Q: How does a nanobody grip a site that mixes an exposed strand edge, greasy side chains and charged helices? The target is GpW protein from Alphaproteobacteria.

Target sequence: MTLIELKARHSALLAARYSGTRSVSYDGKSVTYGSDAEMAAAIADIERRIAAMERGPGRIFRPHAVKDL

Starting nanobody, numbered sequentially: QVQLVESGGGLVQAGGSLRLSCAASGRTPSIYVIGWFRQAPGKEREIVGAISWRRSITYYADSVRGRVTISRDYAQNTVYLQMNSLKPEDTAVYYCAADLAPSSFLSFSENYYDYWGQGTQVTVSS

Here is the predicted structure of the unmutated complex.
């Protein structure tokens, strides 16, 4: 998943959570979360991935960075 | 090394219902998402819907939303696709697929799915 895709999903999840809904649209697809806790887990996962990709601009992130796996 | 076996396909009249099953075996704790796909004659394979293996996250394609439900029986390592109000346009081979990539969100492209079942034919007659 690209950084652009991650940021788009992140924004959509935050917007839905702030409006109190559990259905989130990504690229025309509507995804339903069973609880706020599952939305929060998705947001946290995306934030970790974005942070990993932005650490050390201009460097290739190595596959053995276990936090992403 | 995950194996998936679909069952429950068949011939049904328009307006009818079918329940498809996707039985998973092997390293099933490694599954993060189960997706249901279908391929009609002469068309590209398309996602029907998806469910997270351990969370309550679901997706249904617009063409089937309101008519299908995906559910999971974790004890039997089985995912179900309940289809109601079937239309001739639903005629296709239906596949289940497993995404083993760790994530807390769903995968929509078939390229994210590592393991595929053999498919089960669903035929809806007028």
């Amino acid at each position: 998943m690209t950084l652009i895709e991650l940021k788009a999903r992140h924004s959509a999840l935050l917007a839905a959570r702030y409006s109190g809904t559990r259905s989130v649209s990504y690229d025309g697809k509507s995804v339903t979360y069973g609880s706020d806790a599952e939305m929060a887990a998705a947001i946290a996962d995306i934030e970790r991935r974005i942070a990993a990709m932005e650490r050390g601009p201009g460097r290739i992130f190595r596959p053995h960075a276990v936090k992403d796996l | 090394q995950v194996q998936l076996v679909e069952s429950g396909g068949g011939l049904v009249q328009a307006g009818g219902s079918l329940r498809l099953s996707c039985a998973a075996s092997g390293r099933t704790p490694s599954i993060y998402v189960i997706g249901w796909f279908r391929q009609a004659p002469g068309k590209e394979r398309e996602i029907v819907g998806a469910i997270s293996w351990r969370r309550s996250i679901t997706y249904y394609a617009d063409s089937v939303r309101g008519r299908v439900t995906i559910s999971r029986d974790y004890a039997q390592n089985t995912v179900y696709l309940q289809m109601n109000s079937l239309k001739p346009e639903d005629t296709a081979v239906y596949y289940c697929a497993a995404d083993l990539a760790p994530s807390s969100f769903l995968s929509f492209s078939e390229n994210y799915y590592d393991y595929w079942g053999q498919g089960t034919q669903v035929t809806v007659s007028s």

A: It has to satisfy backbone hydrogen bonds and cover nonpolar surface without stranding charges. All structures and binding outcomes here are computed, not measured. Initially, the binder's CDR2 loop runs along target residues Lys29 to Gly34, while CDR3 reaches the helices around target Arg9 and Arg49. Every mutation is in the binder, and each variant is compared with the parent, the best design so far.

Q: What do F105R and L106V do in CDR3?

A: The variant is predicted to bind more weakly. In the parent, Phe105 rests against target Met1, Ile46 and Arg49, while Leu106 touches target Val31 and hydrogen-bonds through its backbone to Arg9. The variant has no reliable pose, but arginine plausibly suits this greasy, positively charged patch poorly.

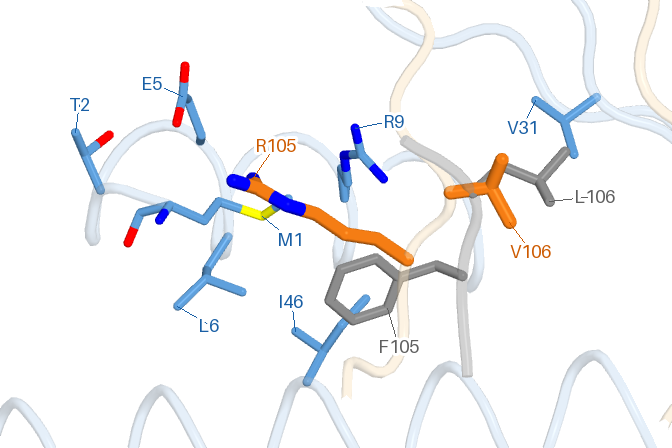
F105R and L106V overlaid on the parent's pose near target Met1, Arg9, Val31 and Ile46, with old side chains gray, new ones orange and target residues blue. Each close-up shows one of several predicted models, with close polar atoms joined by dashes; the description keeps to bonds found in a majority of the models.

Q: And S104A with S107Q, in the same loop?

A: Predicted binding is much tighter, and this becomes the parent. Ala104 keeps serine's backbone hydrogen bond to target Asp45 and shifts its packing from Ala42 to Ala41. Gln107 grazes target Met1 and Arg9, where serine had no steady contact. A methyl group may suit the alanine-rich helix face, though either mutation could be responsible.

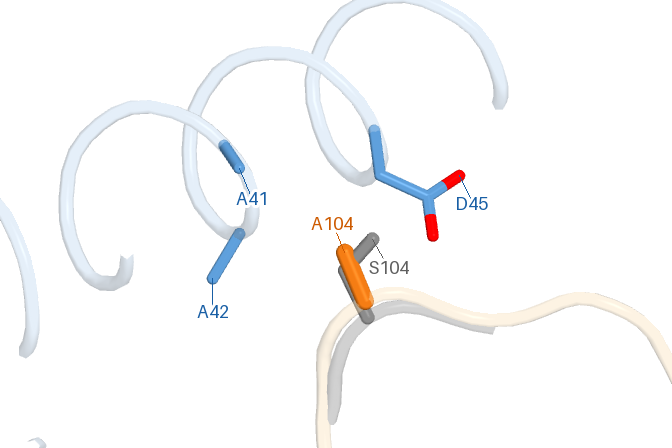
S104A beside target Ala41, Ala42 and Asp45.

Q: What about two leucines in CDR3, S103L and F108L?

A: This pair is predicted to bind much more weakly, and its placement is uncertain. Ser103 only brushes target Asp45 and Arg49, whereas Phe108 lies against target Arg9, Lys29 and Val31. Losing that broad ring seems the likelier cost.

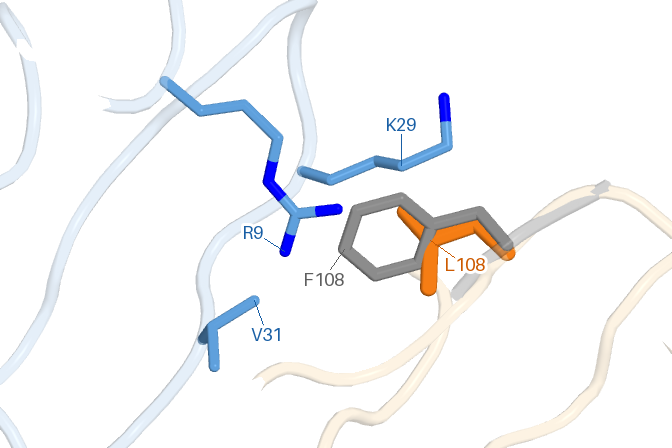
F108L on the parent's pose, near target Arg9, Lys29 and Val31.

Q: How do S56L and I57P fare in CDR2?

A: Much weaker binding is predicted, with no dependable pose. Ser56 makes backbone hydrogen bonds to target Gly34 and Glu38, and Ile57 leans on target Tyr33. Proline restricts the backbone and could distort this pairing, or leucine may crowd it.

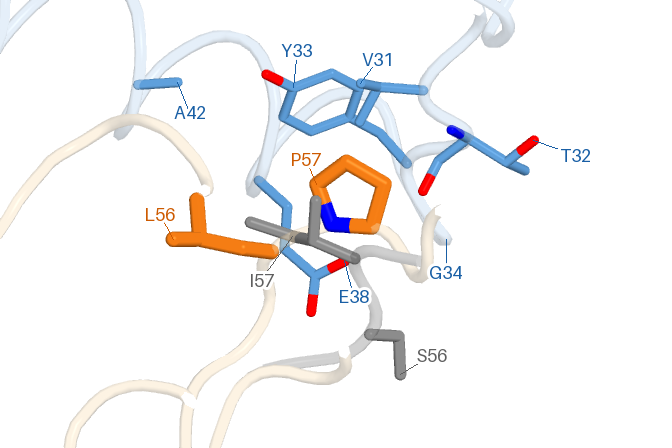
S56L and I57P on the parent's pose, near target Tyr33, Gly34 and Glu38.

Q: Suppose CDR2 takes Y59R and CDR3 takes Y112I?

A: The variant is expected to bind far more weakly. In the parent, Tyr59 covers target Lys29 and Val31, and Tyr112 sits against target Met1, hydrogen-bonding to its backbone. No convincing pose emerges, but isoleucine lacks the hydroxyl, and arginine would bring like charge toward Lys29.

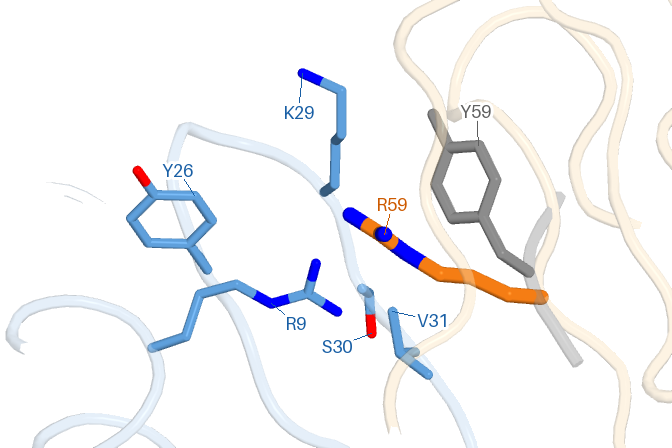
Y59R on the parent's pose, near target Lys29, Ser30 and Val31.

Q: What comes of V33A in CDR1 with S109G in CDR3?

A: They are predicted to bind more tightly together, and both carry forward. Neither position touches the target steadily before or after, so contacts do not explain the gain. Smaller residues might let the loops settle differently.

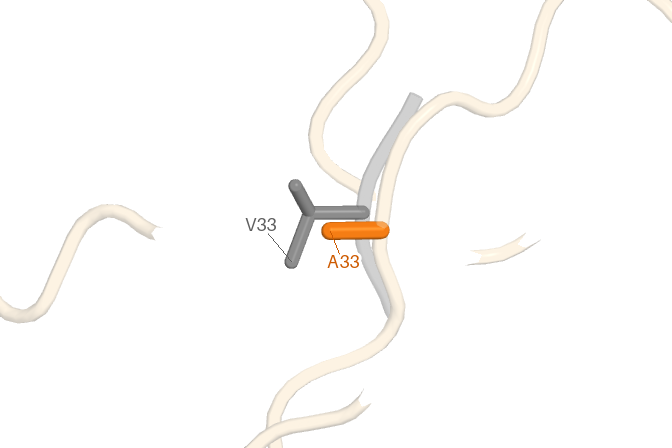
V33A, with no target residue close enough to be drawn.

Q: What happens with S103A and F108Q?

A: Predicted binding becomes much weaker, without a trustworthy pose. Ser103 has little contact to lose, but this parent's Phe108 nestles among target Arg9, Tyr26, Lys29 and Val31. A polar amide probably substitutes poorly for a ring against those surfaces.

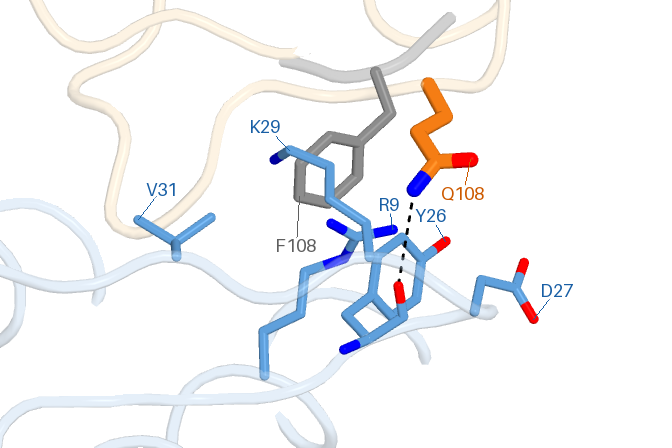
F108Q near target Arg9, Tyr26, Lys29 and Val31.

Q: And F108L paired with Q107G?

A: This variant is predicted to bind far more weakly. Leu108 reaches the same target residues as phenylalanine, while Gly107 gives up light contact with target Met1 and Arg9. Binder Tyr59 gains contact with target Ser30, but binder Tyr112 loses its hydrogen bond to Met1. Leucine may fill the space less well, or glycine may loosen the loop.

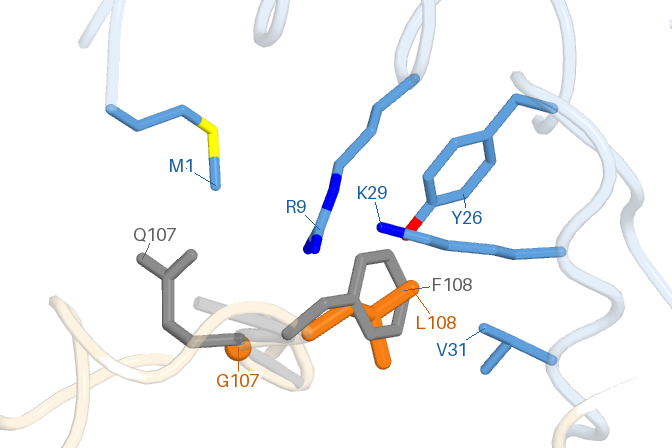
F108L and Q107G near target Met1, Arg9, Tyr26, Lys29 and Val31.

Q: What do two acids, F105D and Q107E, do?

A: They give much weaker predicted binding. Glu107 forms salt bridges with target Arg9 and Arg49, and Asp105 touches target Ala42 and hydrogen-bonds to Tyr33. However, the ring's packing against target Met1, Arg9, Asp45, Ile46 and Arg49 disappears, as do the backbone bonds from binder Pro102 to Arg49 and Ala104 to Asp45. The new charge pairs apparently cannot repay those losses.

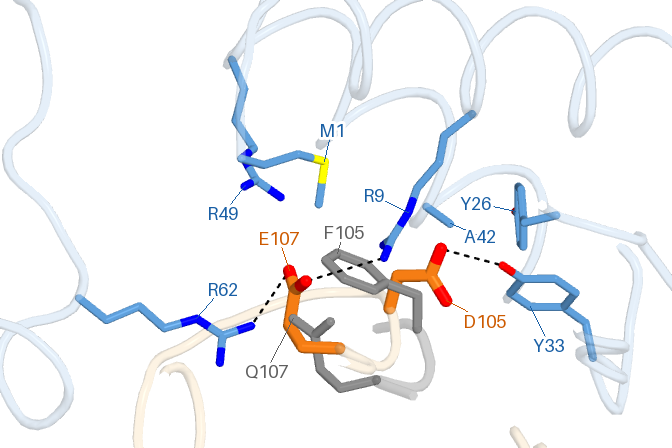
F105D and Q107E near target Arg9, Tyr33, Ala42 and Arg49.

Q: How about T58Y in CDR2 with F105K?

A: The prediction is far weaker binding, with no settled pose. Thr58 pairs backbone to backbone with target Thr32, which tyrosine could also do. Lysine would replace the Phe105 ring with a positive charge between target arginines, a plausible penalty.

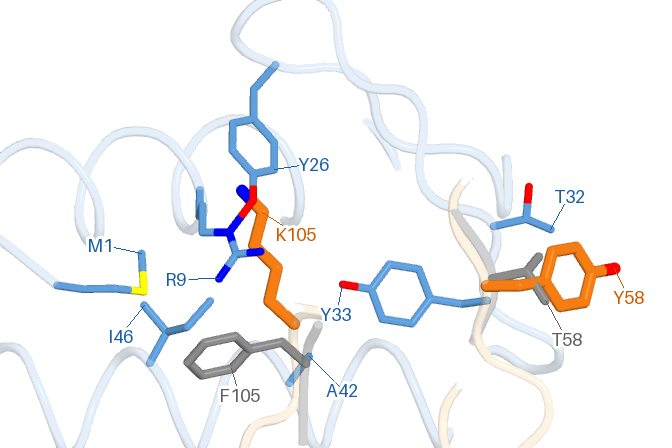
F105K and T58Y on the parent's pose, near target Arg9, Thr32 and Ile46.

Q: And T58Y with F108E?

A: This combination is also predicted to bind much more weakly. Tyr58 retains the backbone bond to target Thr32. Glu108 forms a salt bridge with target Arg9, hydrogen-bonds to Tyr26 and still touches Lys29, but leaves Val31. Nonpolar coverage may matter more here than polar bonds, although Tyr58 could share the blame.

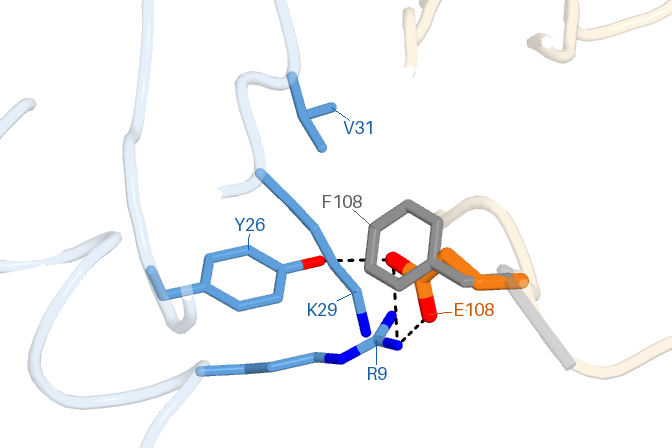
F108E among target Arg9, Tyr26, Lys29 and Val31.

Q: What about the larger side chains of S56N and F105W?

A: Binding is modelled as much weaker. Asn56 preserves serine's backbone bonds and adds packing against target Gly34. Trp105 keeps most of phenylalanine's partners, trading target Arg9 for Leu6. The contacts offer no clear explanation, though the bigger ring may fit awkwardly.

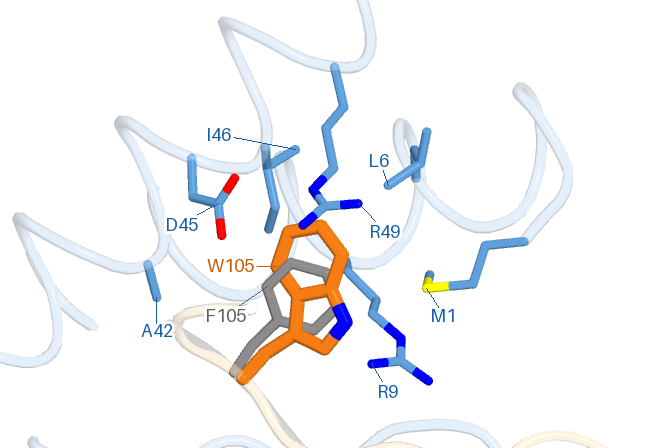
F105W among target Met1, Leu6, Arg9, Asp45, Ile46 and Arg49.

Q: How does Y59H with Y112K turn out?

A: It is predicted to bind far more weakly and cannot be placed reliably. Histidine offers a smaller, more polar ring to target Lys29 and Val31, and lysine removes the aromatic ring beside target Met1. Either tyrosine could be the important one, since both change together.

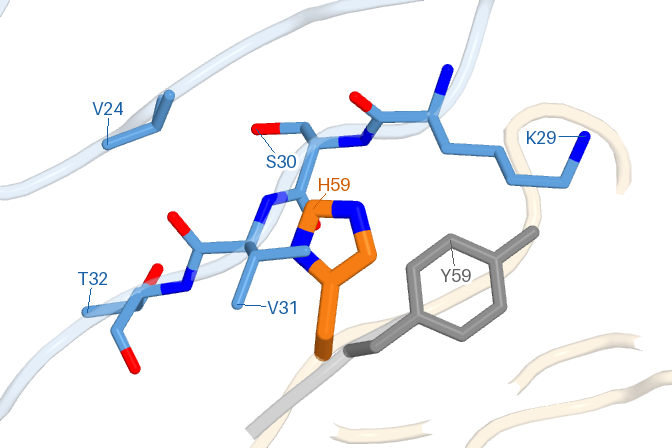
Y59H on the parent's pose, near target Lys29, Ser30 and Val31.

Q: What if I57Y and F105Y introduce tyrosines?

A: Expected binding is much weaker, and the pose is unresolved. Tyr57 would put more bulk where isoleucine meets target Tyr33. Tyr105 adds only a hydroxyl, but burying it near target Ile46 without a partner could be costly.

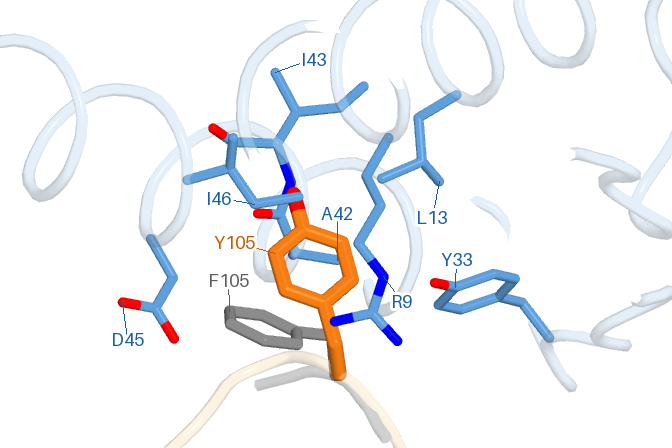
F105Y on the parent's pose, near target Arg9, Tyr33, Ala42 and Ile46.

Q: And P102L with L106Y, both in CDR3?

A: The model predicts much weaker binding, with no credible pose. Pro102 and Leu106 hydrogen-bond through their backbones to target Arg49 and Arg9, respectively. Such bonds depend on loop shape, which losing proline's rigidity or adding tyrosine's bulk might disturb.

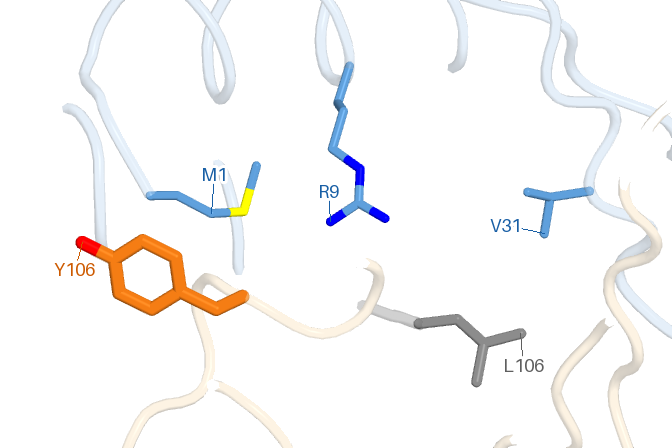
L106Y on the parent's pose, near target Met1, Arg9 and Val31.

Q: What does R55G in CDR2 do alongside S103L?

A: This variant is predicted to bind more tightly and becomes the parent. Gly55 gives up arginine's glancing contact with target Glu38 and Ala41. Leu103 now lies against target Arg49, which serine only skimmed, perhaps covering the hydrocarbon part of that side chain. Neither mutation can take sole credit, but the result suggests that F108L drove the loss in the earlier double-leucine variant.

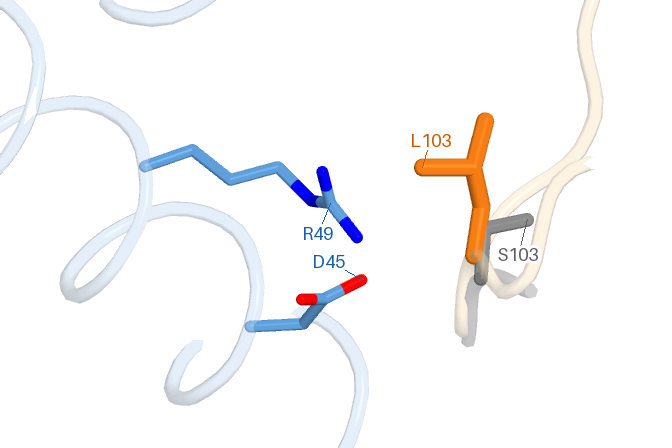
S103L beside target Asp45 and Arg49.

Q: What about T58S and Y59E in CDR2?

A: Far weaker binding is predicted, and no pose stands out. Serine could keep the backbone bond to target Thr32, but it favors strand geometry less than threonine does. Glutamate might attract target Lys29, yet probably cannot replace the ring over Val31.

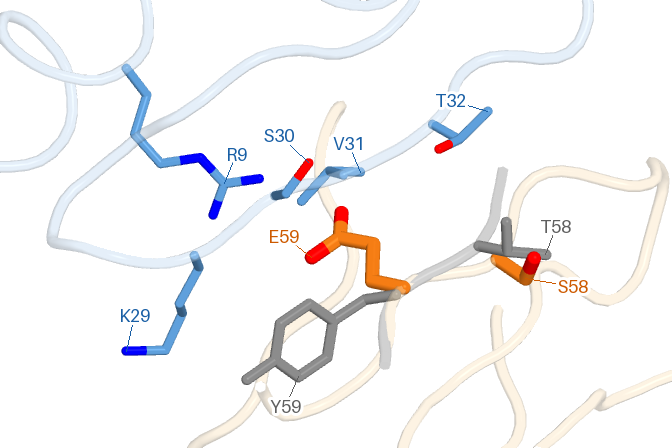
Y59E and T58S on the parent's pose, near target Lys29, Val31 and Thr32.

Q: How do L106I and F108D fare?

A: Together they are expected to bind much more weakly, with placement again uncertain. Isoleucine branches close to the backbone and might disturb the bond to target Arg9. Aspartate is short and charged, presumably a poor replacement for phenylalanine against target Tyr26 and Val31.

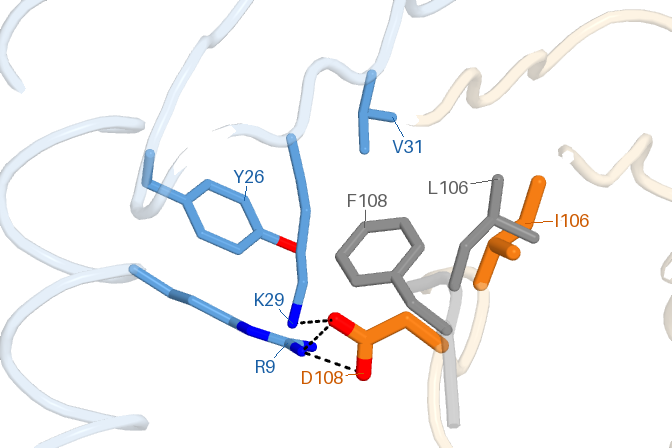
F108D and L106I near target Arg9, Tyr26, Lys29 and Val31.

Q: And T58V with F105I?

A: The variant is predicted to bind much more weakly. Val58 maintains the backbone pairing with target Thr32. Ile105 still meets target Met1, Arg9 and Ile46, but misses Asp45 and Arg49. Binder Ile57 gains contact with target Glu38 and Leu103 with Asp45, while Ala104 loses its packing on target Ala41 and Asp45. Hydrophobicity alone seems insufficient at position 105, though Val58 may contribute.

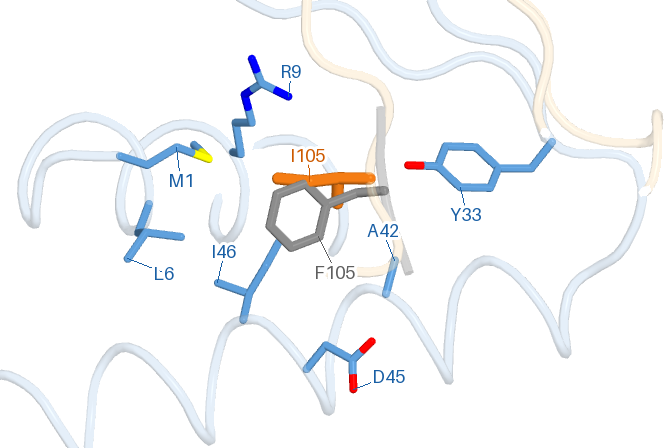
F105I near target Met1, Arg9, Asp45 and Ile46.

Q: Which design comes out best overall?

A: The one carrying V33A, R55G, S103L, S104A, S107Q and S109G. It is predicted to bind much more tightly than the starting nanobody, although its modelled interface is only moderately certain.

Final sequence: QVQLVESGGGLVQAGGSLRLSCAASGRTPSIYAIGWFRQAPGKEREIVGAISWRGSITYYADSVRGRVTISRDYAQNTVYLQMNSLKPEDTAVYYCAADLAPLAFLQFGENYYDYWGQGTQVTVSS

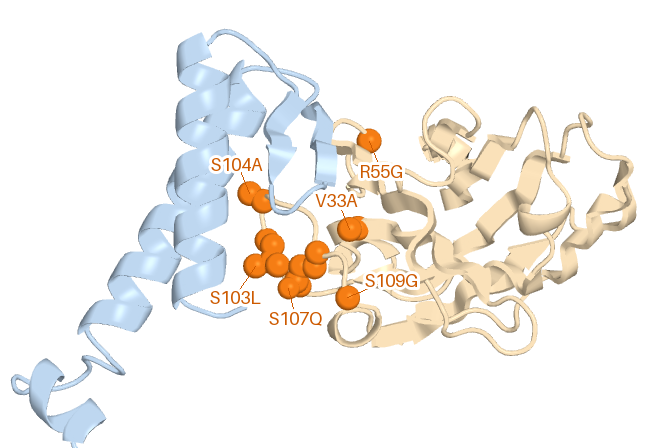
The final complex, with the target pale blue, the binder pale orange and side chains that differ from the start as orange spheres.

Q: What does this target want from a binder?

A: The predictions favor two phenylalanines in CDR3: Phe105 against target Met1, Arg9, Asp45, Ile46 and Arg49, and Phe108 against target Arg9, Tyr26, Lys29 and Val31. Around them, binder Pro102, Ala104 and Leu106 hold backbone hydrogen bonds to the helices. In CDR2, they favor Ser56 and Thr58 pairing with the target backbone, hydrophobic Ile57 against target Tyr33, and aromatic Tyr59 over target Lys29 and Val31. Binder Tyr112 also looks worth keeping.

The predicted gains come around this core, with small nonpolar Ala104, larger nonpolar Leu103, polar Gln107 and smaller residues at binder positions 33, 55 and 109. Because mutations come in pairs, these individual preferences remain inferences. The predictions argue against changes likely to distort the bonded backbones, and against replacing either phenylalanine, even with another ring or with an acid that offers a salt bridge.